The target is a glutaminase from Frondihabitans.

Target sequence: MTDASGDSADSAQPAIDPAQAAADLERLLRATVERLDASGARDEALGEVRLPRGFGPFKTSVQIAPVGRAWRLGILLVTSDARLFRVGRITRATETGRPQSLSLSVEQRRAERVAATKGHFAEGEVVNFEYEAIALDPESLARGDGSLSIDGSRVVLAWNSPGDRRDLAAYLDEMFVLLFDS

Starting minibinder: MFKKFIEKFKKASSSMRSILVYILILDIELDLYPKEEVEKVFDKLIEISKDDEEFAKWLEEQKEEVLKLYEQ

Modelled complex:
């Protein structure tokens, strides 16, 4: 019963080996990318803030420059080469007028929008910036001090707090259905 | 204005609803929809969530926070 090739089934209760978890994670992300590509899901721009350059009257202004594309899946960004990021800030690359508002947060968003229009983005597209890379290597998964950690045989994603974790594969599937399958 | 979002919110699992609200807030900050439309969508979400008192209270707090974008 438990004596044959299944003898190690009980001893496999410990957490999955970090190297195997990282390999499973890569396979999951690549499958997610294939699904997003096949569905025709719209991606968004990734941008990097560029500090002013030059001196005196020839100094350039702050701008956001394009550095890639990613699909935004709720709190995650997934690139076509299977990299993963935690969503940071977003803006539009448009010169549009604004609703009537006087708050400091609106002034900051105006500055971000202006910086994005100085990049080479398509008019009005969504630009992600100040997003944070999520480490996918075995050692980072084993430590579990970032957005991802190993729980038994699964990679789990932290949301809001350490106790609010959920299976990453389930998150990606549910978010895809909610965002793109309707 | 937010009909498709409301339909997704109704279908979502309870654990996913807070993430959908986060997405909604990002969209509002991105496009600055008319204040009345923002009020209406939050009032609808609160109505949908009335049987979950803790979540409904959290939604009221999120509504108050996002409406600060429209203060003069």
């Amino acid at each position: 019963m438990t004596d044959a090739s299944g003898d190690s089934a009980d001893s496999a209760q410990p957490a999955i080996d970090p190297a195997q978890a990282a390999a499973d994670l890569e396979r999951l992300l690549r499958a997610t990318v294939e699904r997003l590509d096949a569905s025709g899901a719209r991606d968004e721009a990734l941008g990097e803030v560029r500090l002013p350059r030059g001196f005196g009257p020839f100094k350039t202004s702050v701008q956001i420059a394009p550095v890639g594309r990613a699909w935004r899946l709720g709190i995650l960004l997934v690139t076509s080469d299977a990299r993963l990021f935690r969503v940071g800030r977003i803006t539009r690359a448009t010169e549009t007028g604004r609703p009537q508002s006087l708050s400091l947060s609106v002034e900051q968003r105006r500055a971000e929008r202006v910086a994005a229009t100085k990049g080479h983005f398509a008019e009005g597209e969504v630009v992600n910036f100040e997003y944070e890379a999520i480490a996918l290597d075995p050692e980072s998964l084993a430590r579990g001090d970032g957005s991802l950690s190993i729980d038994g045989s699964r990679v789990v994603l932290a949301w809001n707090s350490p106790g609010d974790r959920r299976d990453l594969a389930a998150y990606l599937d549910e978010m895809f259905v909610l965002l793109f399958d309707s | 204005m937010f009909k498709k979002f409301i339909e997704k919110f109704k279908k979502a699992s309870s654990s996913m609803r807070s993430i959908l609200v986060y997405i909604l807030i990002l969209d509002i900050e991105l496009d600055l929809y008319p204040k009345e439309e923002v009020e209406k969508v939050f009032d609808k979400l609160i109505e949908i969530s009335k049987d979950d008192e803790e979540f409904a209270k959290w939604l009221e707090e999120q509504k108050e926070e996002v409406l600060k974008l429209y203060e003069q």

The structures and the changes in binding described here all come from computation, and none has been measured.

## Step 1: positions 23 and 29

In the binder's second helix, I23 lies against the target's G74 and M175, and E29 forms a salt bridge with its R109. What would you expect from I23->E + E29->R?

Expect roughly unchanged binding. E23 trades the M175 contact for a hydrogen bond to the backbone of G74, while R29 holds R109 only through a backbone hydrogen bond. Gains and losses may cancel, and the starting design stays.

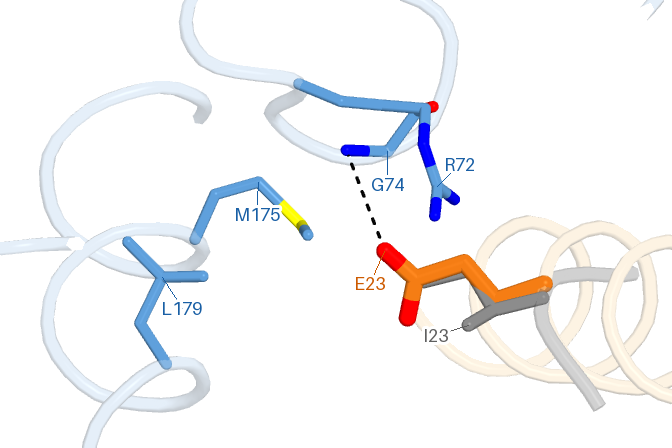
I23->E near the target's R72, G74 and M175, with the old side chain gray, the new one orange and target residues blue. Each close-up shows one of several predicted models, with close polar atoms joined by dashes; the discussion ignores those that don't recur across predictions.

## Step 2: positions 18 and 23

S18, in the same helix, only grazes the target's W159, and I23 again meets G74 and M175. What does S18->R + I23->E do to binding?

It weakens predicted binding greatly, and the pair is dropped. Yet R18 rests on W159 and pairs with the target's D164, while E23 pairs with its R72. These contacts don't explain the loss, though the earlier tolerance of E23 casts suspicion on the bulky arginine.

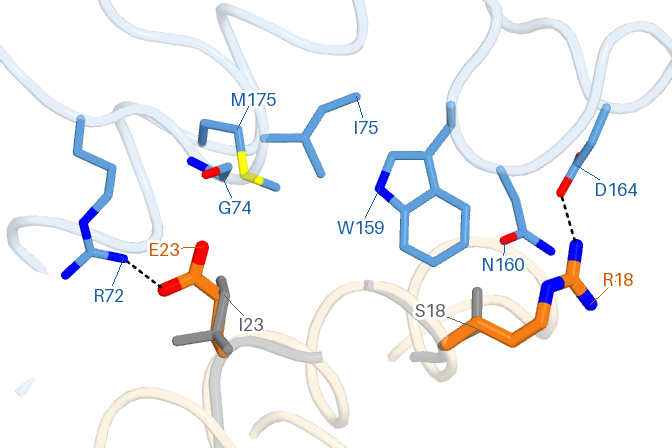
S18->R + I23->E beside the target's R72, W159 and D164.

## Step 3: positions 26 and 71

The binder's L26, in helix 2, brushes the target's R72 and I90, and its E71, near the chain's end, skims S101 to S103. Does L26->I + E71->R bind more tightly or more loosely?

Neither: it is predicted to bind about as well, so it is not kept. I26 settles against I90 and R71 against S101, apparently adding little.

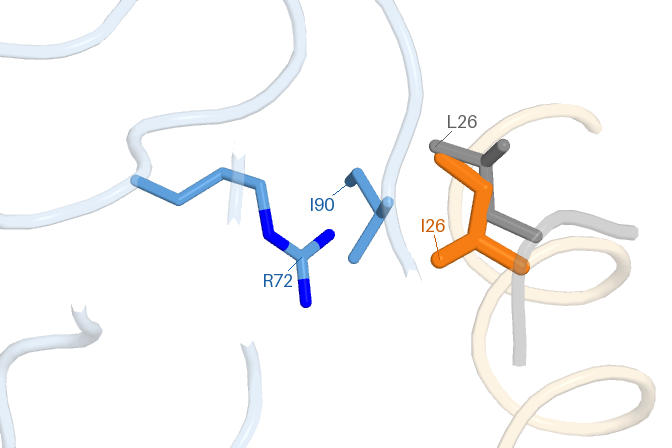
L26->I with the target's R72 and I90.

## Step 4: positions 19 and 29

I19, in helix 2, sits among the target's W159, Y171 and M175, while E29 pairs with R109. Where would you place I19->V + E29->L: stronger, weaker or no change?

No change is predicted, and the starting design remains. The smaller V19 reaches the same hydrophobic partners, and L29 leans on R109 without any charge. That salt bridge looks dispensable.

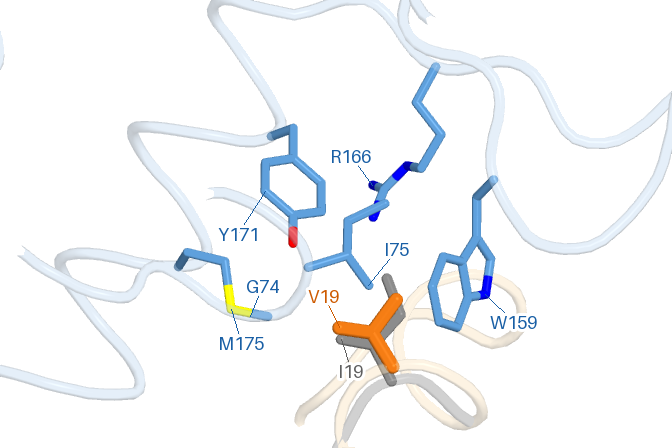
I19->V among the target's W159, Y171 and M175.

## Step 5: positions 12 and 30

The binder's loop residue A12 touches the target's L178. L30, ending helix 2, covers I90, T91, R92 and V126 of the target. What is the expected effect of A12->S + L30->K?

Essentially none is expected, and neither mutation is kept. The binder shifts, S12 leaves L178, and K30 brings a positive charge near R92. Lysine's long hydrocarbon stem still meets I90, T91 and V126, which may be why it is tolerated.

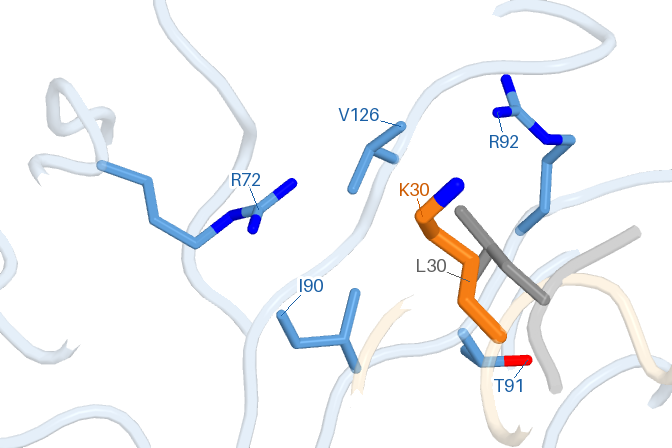
L30->K against the target's I90, T91, R92 and V126.

## Step 6: positions 23 and 55

I23 contacts the target's G74 and M175, whereas F55, in the binder's fourth helix, has no lasting contact with the target. After I23->S + F55->L, does the binder attach better?

Yes, it is predicted to attach better, and this becomes the best design so far. S23 only skims R72 and G74, but the binder's I19 now reaches G74 and I75, and its L20 reaches M175. Less bulk at 23 may let the helix settle, although L55, still away from the target, could act through the binder's fold.

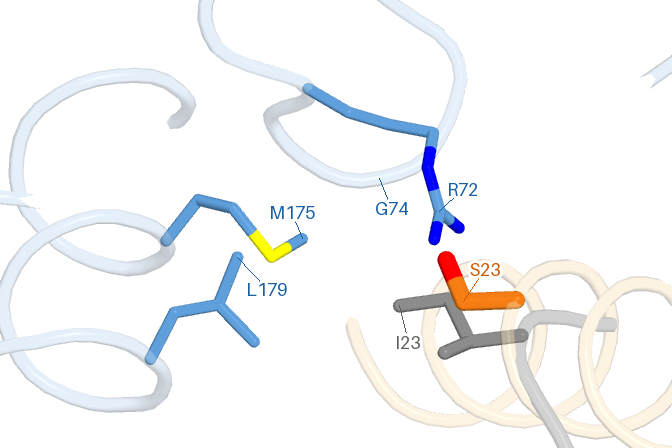
I23->S near the target's R72, G74 and M175.

## Step 7: positions 16 and 31

M16, early in helix 2, lies along the target's Y171, E174 and M175. In the loop after that helix, D31 forms a salt bridge with the target's R92. What would you expect from M16->V + D31->G?

Expect much weaker binding, so the pair is discarded. The prediction cannot place this binder reliably, leaving no new contacts to interpret. Either the shorter side chain at 16 or the removed charge at 31 could be responsible.

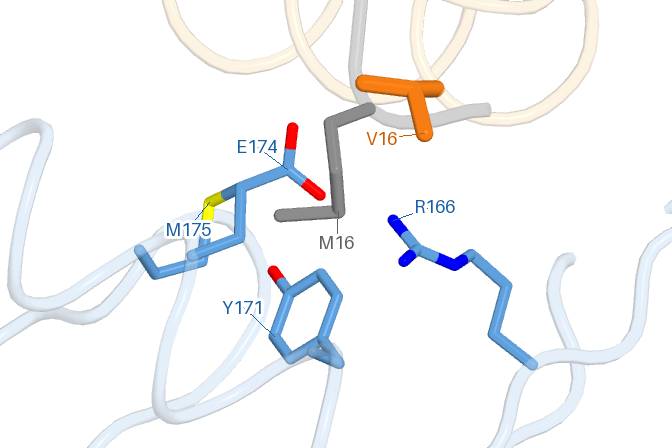
M16->V with the target's Y171, E174 and M175.

## Step 8: positions 26 and 30

The binder's L26 rests on the target's I90, and L30 spans I90 to R92 and V126. What does L26->A + L30->A do to binding?

Nothing notable: predicted binding holds steady, and the leucines stay. Both alanines still reach I90, and A30 keeps T91 while losing R92 and V126. Large side chains seem optional on this strand of the target.

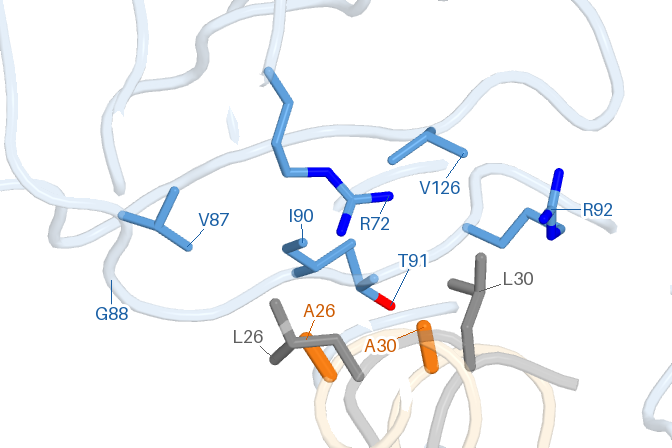
L26->A + L30->A facing the target's I90, T91, R92 and V126.

## Step 9: positions 11 and 26

K11, in the binder's first helix, grazes the target's L178, and L26 meets I90. Does K11->A + L26->I bind more tightly or more loosely than the best design so far?

Far more loosely, by prediction, and it is set aside. A11 makes no stable contact, I26 keeps I90, and the binder's L20 loses the target's M175. Since I26 was tolerated in step 3, K11->A is the likelier cause, but the background differs and so faint a contact hardly explains the drop.

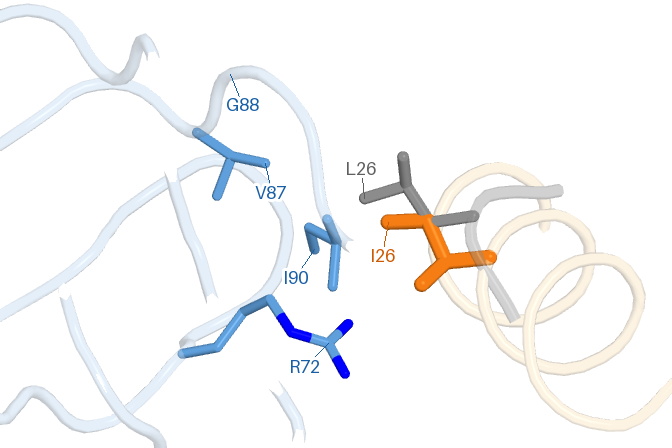
L26->I beside the target's V87 and I90.

## Step 10: positions 23 and 54

S23 lightly touches the target's R72 and G74, while E54, in helix 4, leans on its P162. Is S23->G + E54->A stronger, weaker or unchanged?

Unchanged in the prediction, so the step 6 design stands. Neither new residue holds on to the target. Tolerance of glycine suggests that serine offers small size more than a useful hydroxyl.

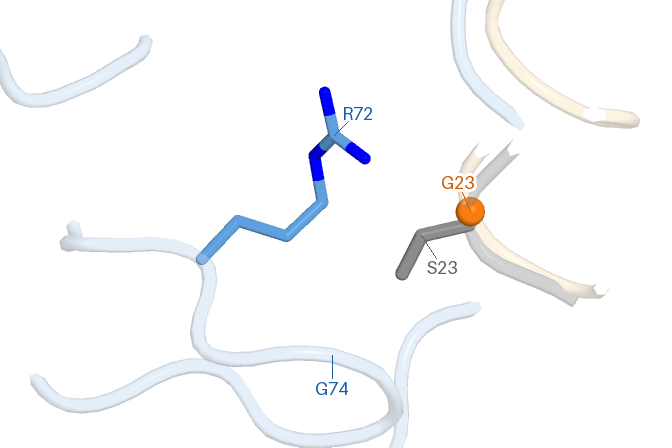
S23->G opposite the target's R72 and G74.

## Step 11: positions 19 and 31

I19 now contacts the target's G74, I75, W159, R166, Y171 and M175, and D31 still pairs with R92. What is the expected effect of I19->A + D31->G?

It is expected to enhance binding, and both mutations are carried forward. A19 retains only W159 and Y171, and G31 gives up the salt bridge. Meanwhile the side chains of the binder's S13 and S15 form hydrogen bonds with R166, and M16 comes to rest against it. A smaller residue at 19 may let this end of the helix seat better, though glycine's flexibility could also contribute. G31 is evidently tolerable, which points to M16->V in step 7.

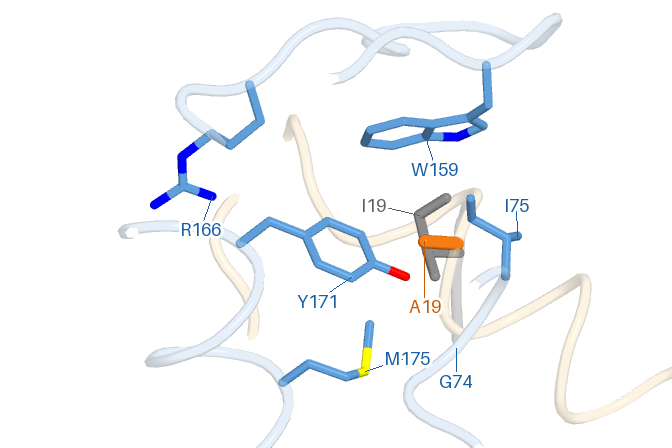
I19->A among the target's W159, R166, Y171 and M175.

## Step 12: positions 22 and 34

Y22, midway along helix 2, touches the target's I75, W159 and S161 and forms a hydrogen bond with the backbone of N160. The binder's loop residue P34 stays clear of the target. Does the binder attach better after Y22->L + P34->K?

Yes, the prediction improves, giving a new best design so far. L22 lies against I75 and N160, the binder's S18 switches a hydrogen bond from S161 to D164, and its W58 moves from S161 to N160. The smaller leucine may suit this target loop better, but K34, despite making no contact, cannot be ruled out.

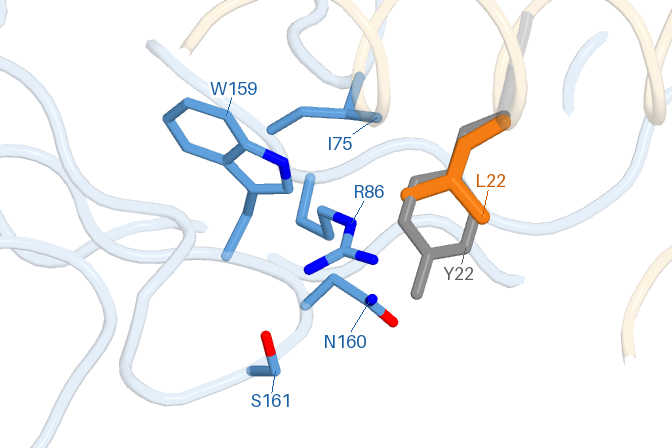
Y22->L near the target's I75, W159 and N160.

## Step 13: positions 18 and 58

S18 now forms hydrogen bonds with the target's W159 and D164, and W58, in helix 4, rests on N160. What would you expect from S18->D + W58->F?

Expect far weaker binding, and the pair is rejected. D18 keeps its bond to W159 and pairs with R166, but sits close to the negative D164. The binder's S13 and S15 lose their side-chain bonds to R166, and F58 loses N160. Both charged replacements at 18 have accompanied large losses, suggesting a site for something small and neutral, though neither was tried alone.

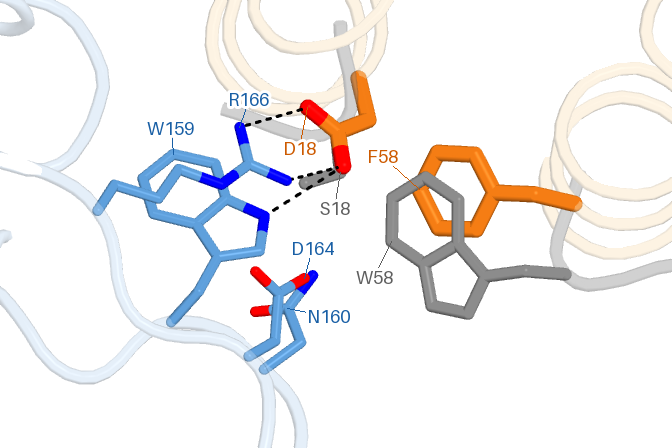
S18->D + W58->F with the target's W159, N160, D164 and R166.

## Step 14: positions 16 and 26

The binder's M16 stretches across the target's R166, Y171, E174 and M175, while L26 touches V87 and I90. What does M16->V + L26->A do to binding?

It sharply weakens predicted binding, so neither is kept. V16 no longer reaches R166, A26 loses V87, and the binder's S18 loses D164. A26 was tolerated earlier, whereas both V16 variants fell steeply. Short, branched valine probably cannot replace the reach of flexible methionine.

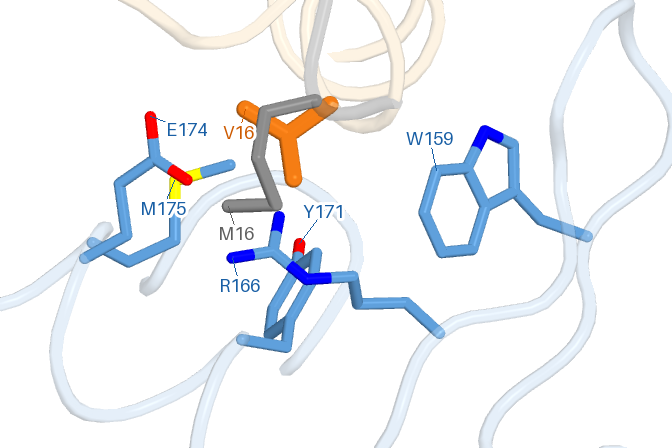
M16->V facing the target's R166, Y171, E174 and M175.

## Step 15: positions 69 and 71

At the end of helix 4, L69 brushes the target's S103, S105 and R109, and the binder's E71 skims S103. Does L69->P + E71->Y bind more tightly or more loosely?

Neither: predicted binding is similar, and the step 12 design stays. P69 still grazes S105 and R109, Y71 finds no partner, and the binder's E29 loses its salt bridge. Helix-breaking proline probably costs little so near the terminus.

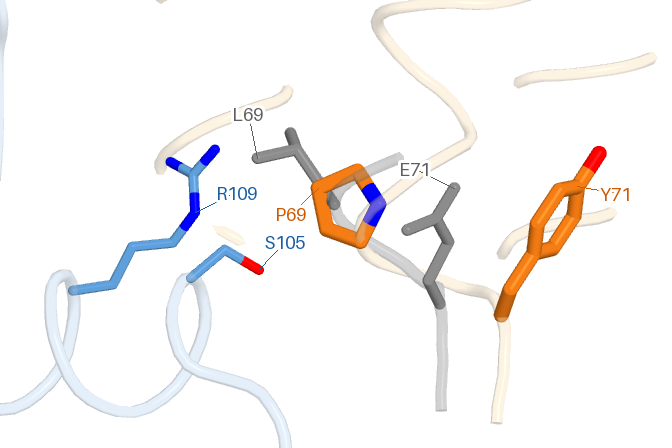
L69->P + E71->Y near the target's S105 and R109.

## Step 16: positions 29 and 54

The binder's E29 pairs with the target's R109, while E54 now has no steady partner. Would you call E29->D + E54->D stronger, weaker or unchanged?

The prediction is unchanged, and the pair is not adopted. D29 bridges to both R89 and R109 of the target, and D54 touches P162. Charge pairs here may be too exposed to water to add much.

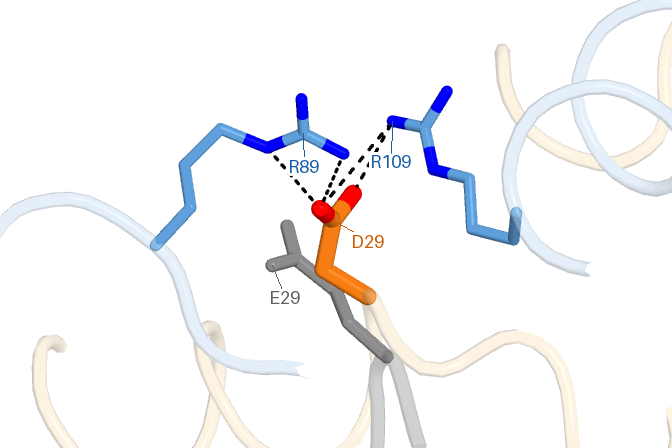
E29->D with the target's R89 and R109.

## Step 17: positions 54 and 71

The binder's E54 remains off the target, and E71 just reaches the target's S103. What is the expected effect of E54->N + E71->P?

No real effect is expected, so neither is retained. N54 stays unengaged and P71 touches the target's L102. Both positions appear peripheral.

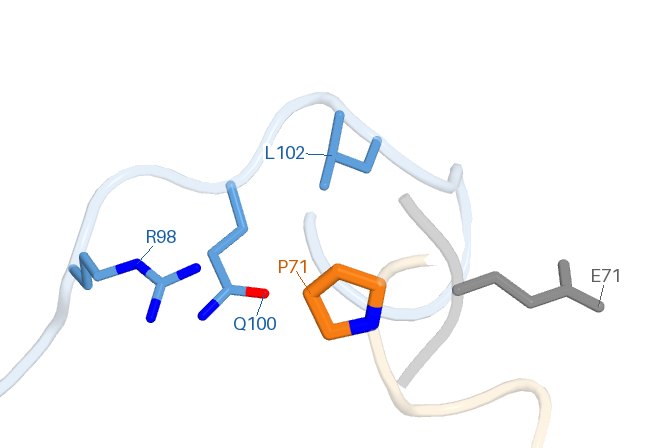
E71->P near the target's R98, Q100 and L102, with the old binder laid onto the new pose.

## What the predictions favor

The best design overall comes from step 12 and carries I19->A + Y22->L + I23->S + D31->G + P34->K + F55->L. It is predicted to bind far better than the start, with a confidently modelled interface.

Final sequence: MFKKFIEKFKKASSSMRSALVLSLILDIELGLYKKEEVEKVFDKLIEISKDDEELAKWLEEQKEEVLKLYEQ

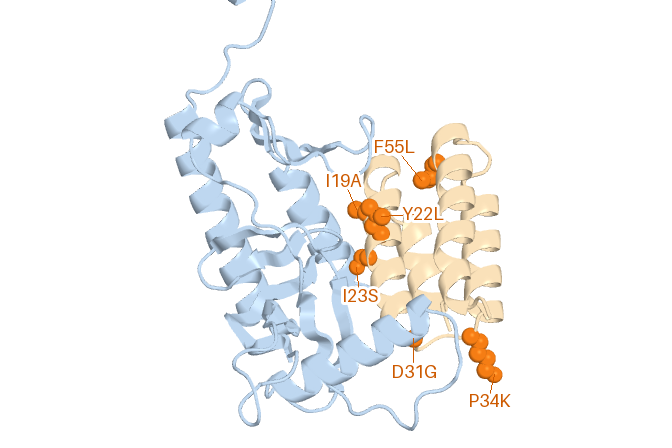
The final complex, with the target pale blue, the binder pale orange and side chains that differ from the start as orange spheres.

The binder's second helix carries most of the interface. The predictions favor a long, flexible methionine at 16, across the target's R166, Y171, E174 and M175, with L20 on M175 and L178. They favor small side chains at 19 and 23, facing W159 and G74 respectively, and leucine at 22 against I75. Serines at 13, 15 and 18 supply hydrogen bonds to R166, E174, W159 and D164.

Binder positions 26 and 30 cover the target's I90 but can accept smaller residues, while 29, 54, 69 and 71 are permissive. The predictions argue against valine at 16 and charge at 18, and for caution in replacing K11 or W58. Because mutations came in pairs, these assignments remain inferences, but together they favor a close-fitting helix over extra bulk or more salt bridges.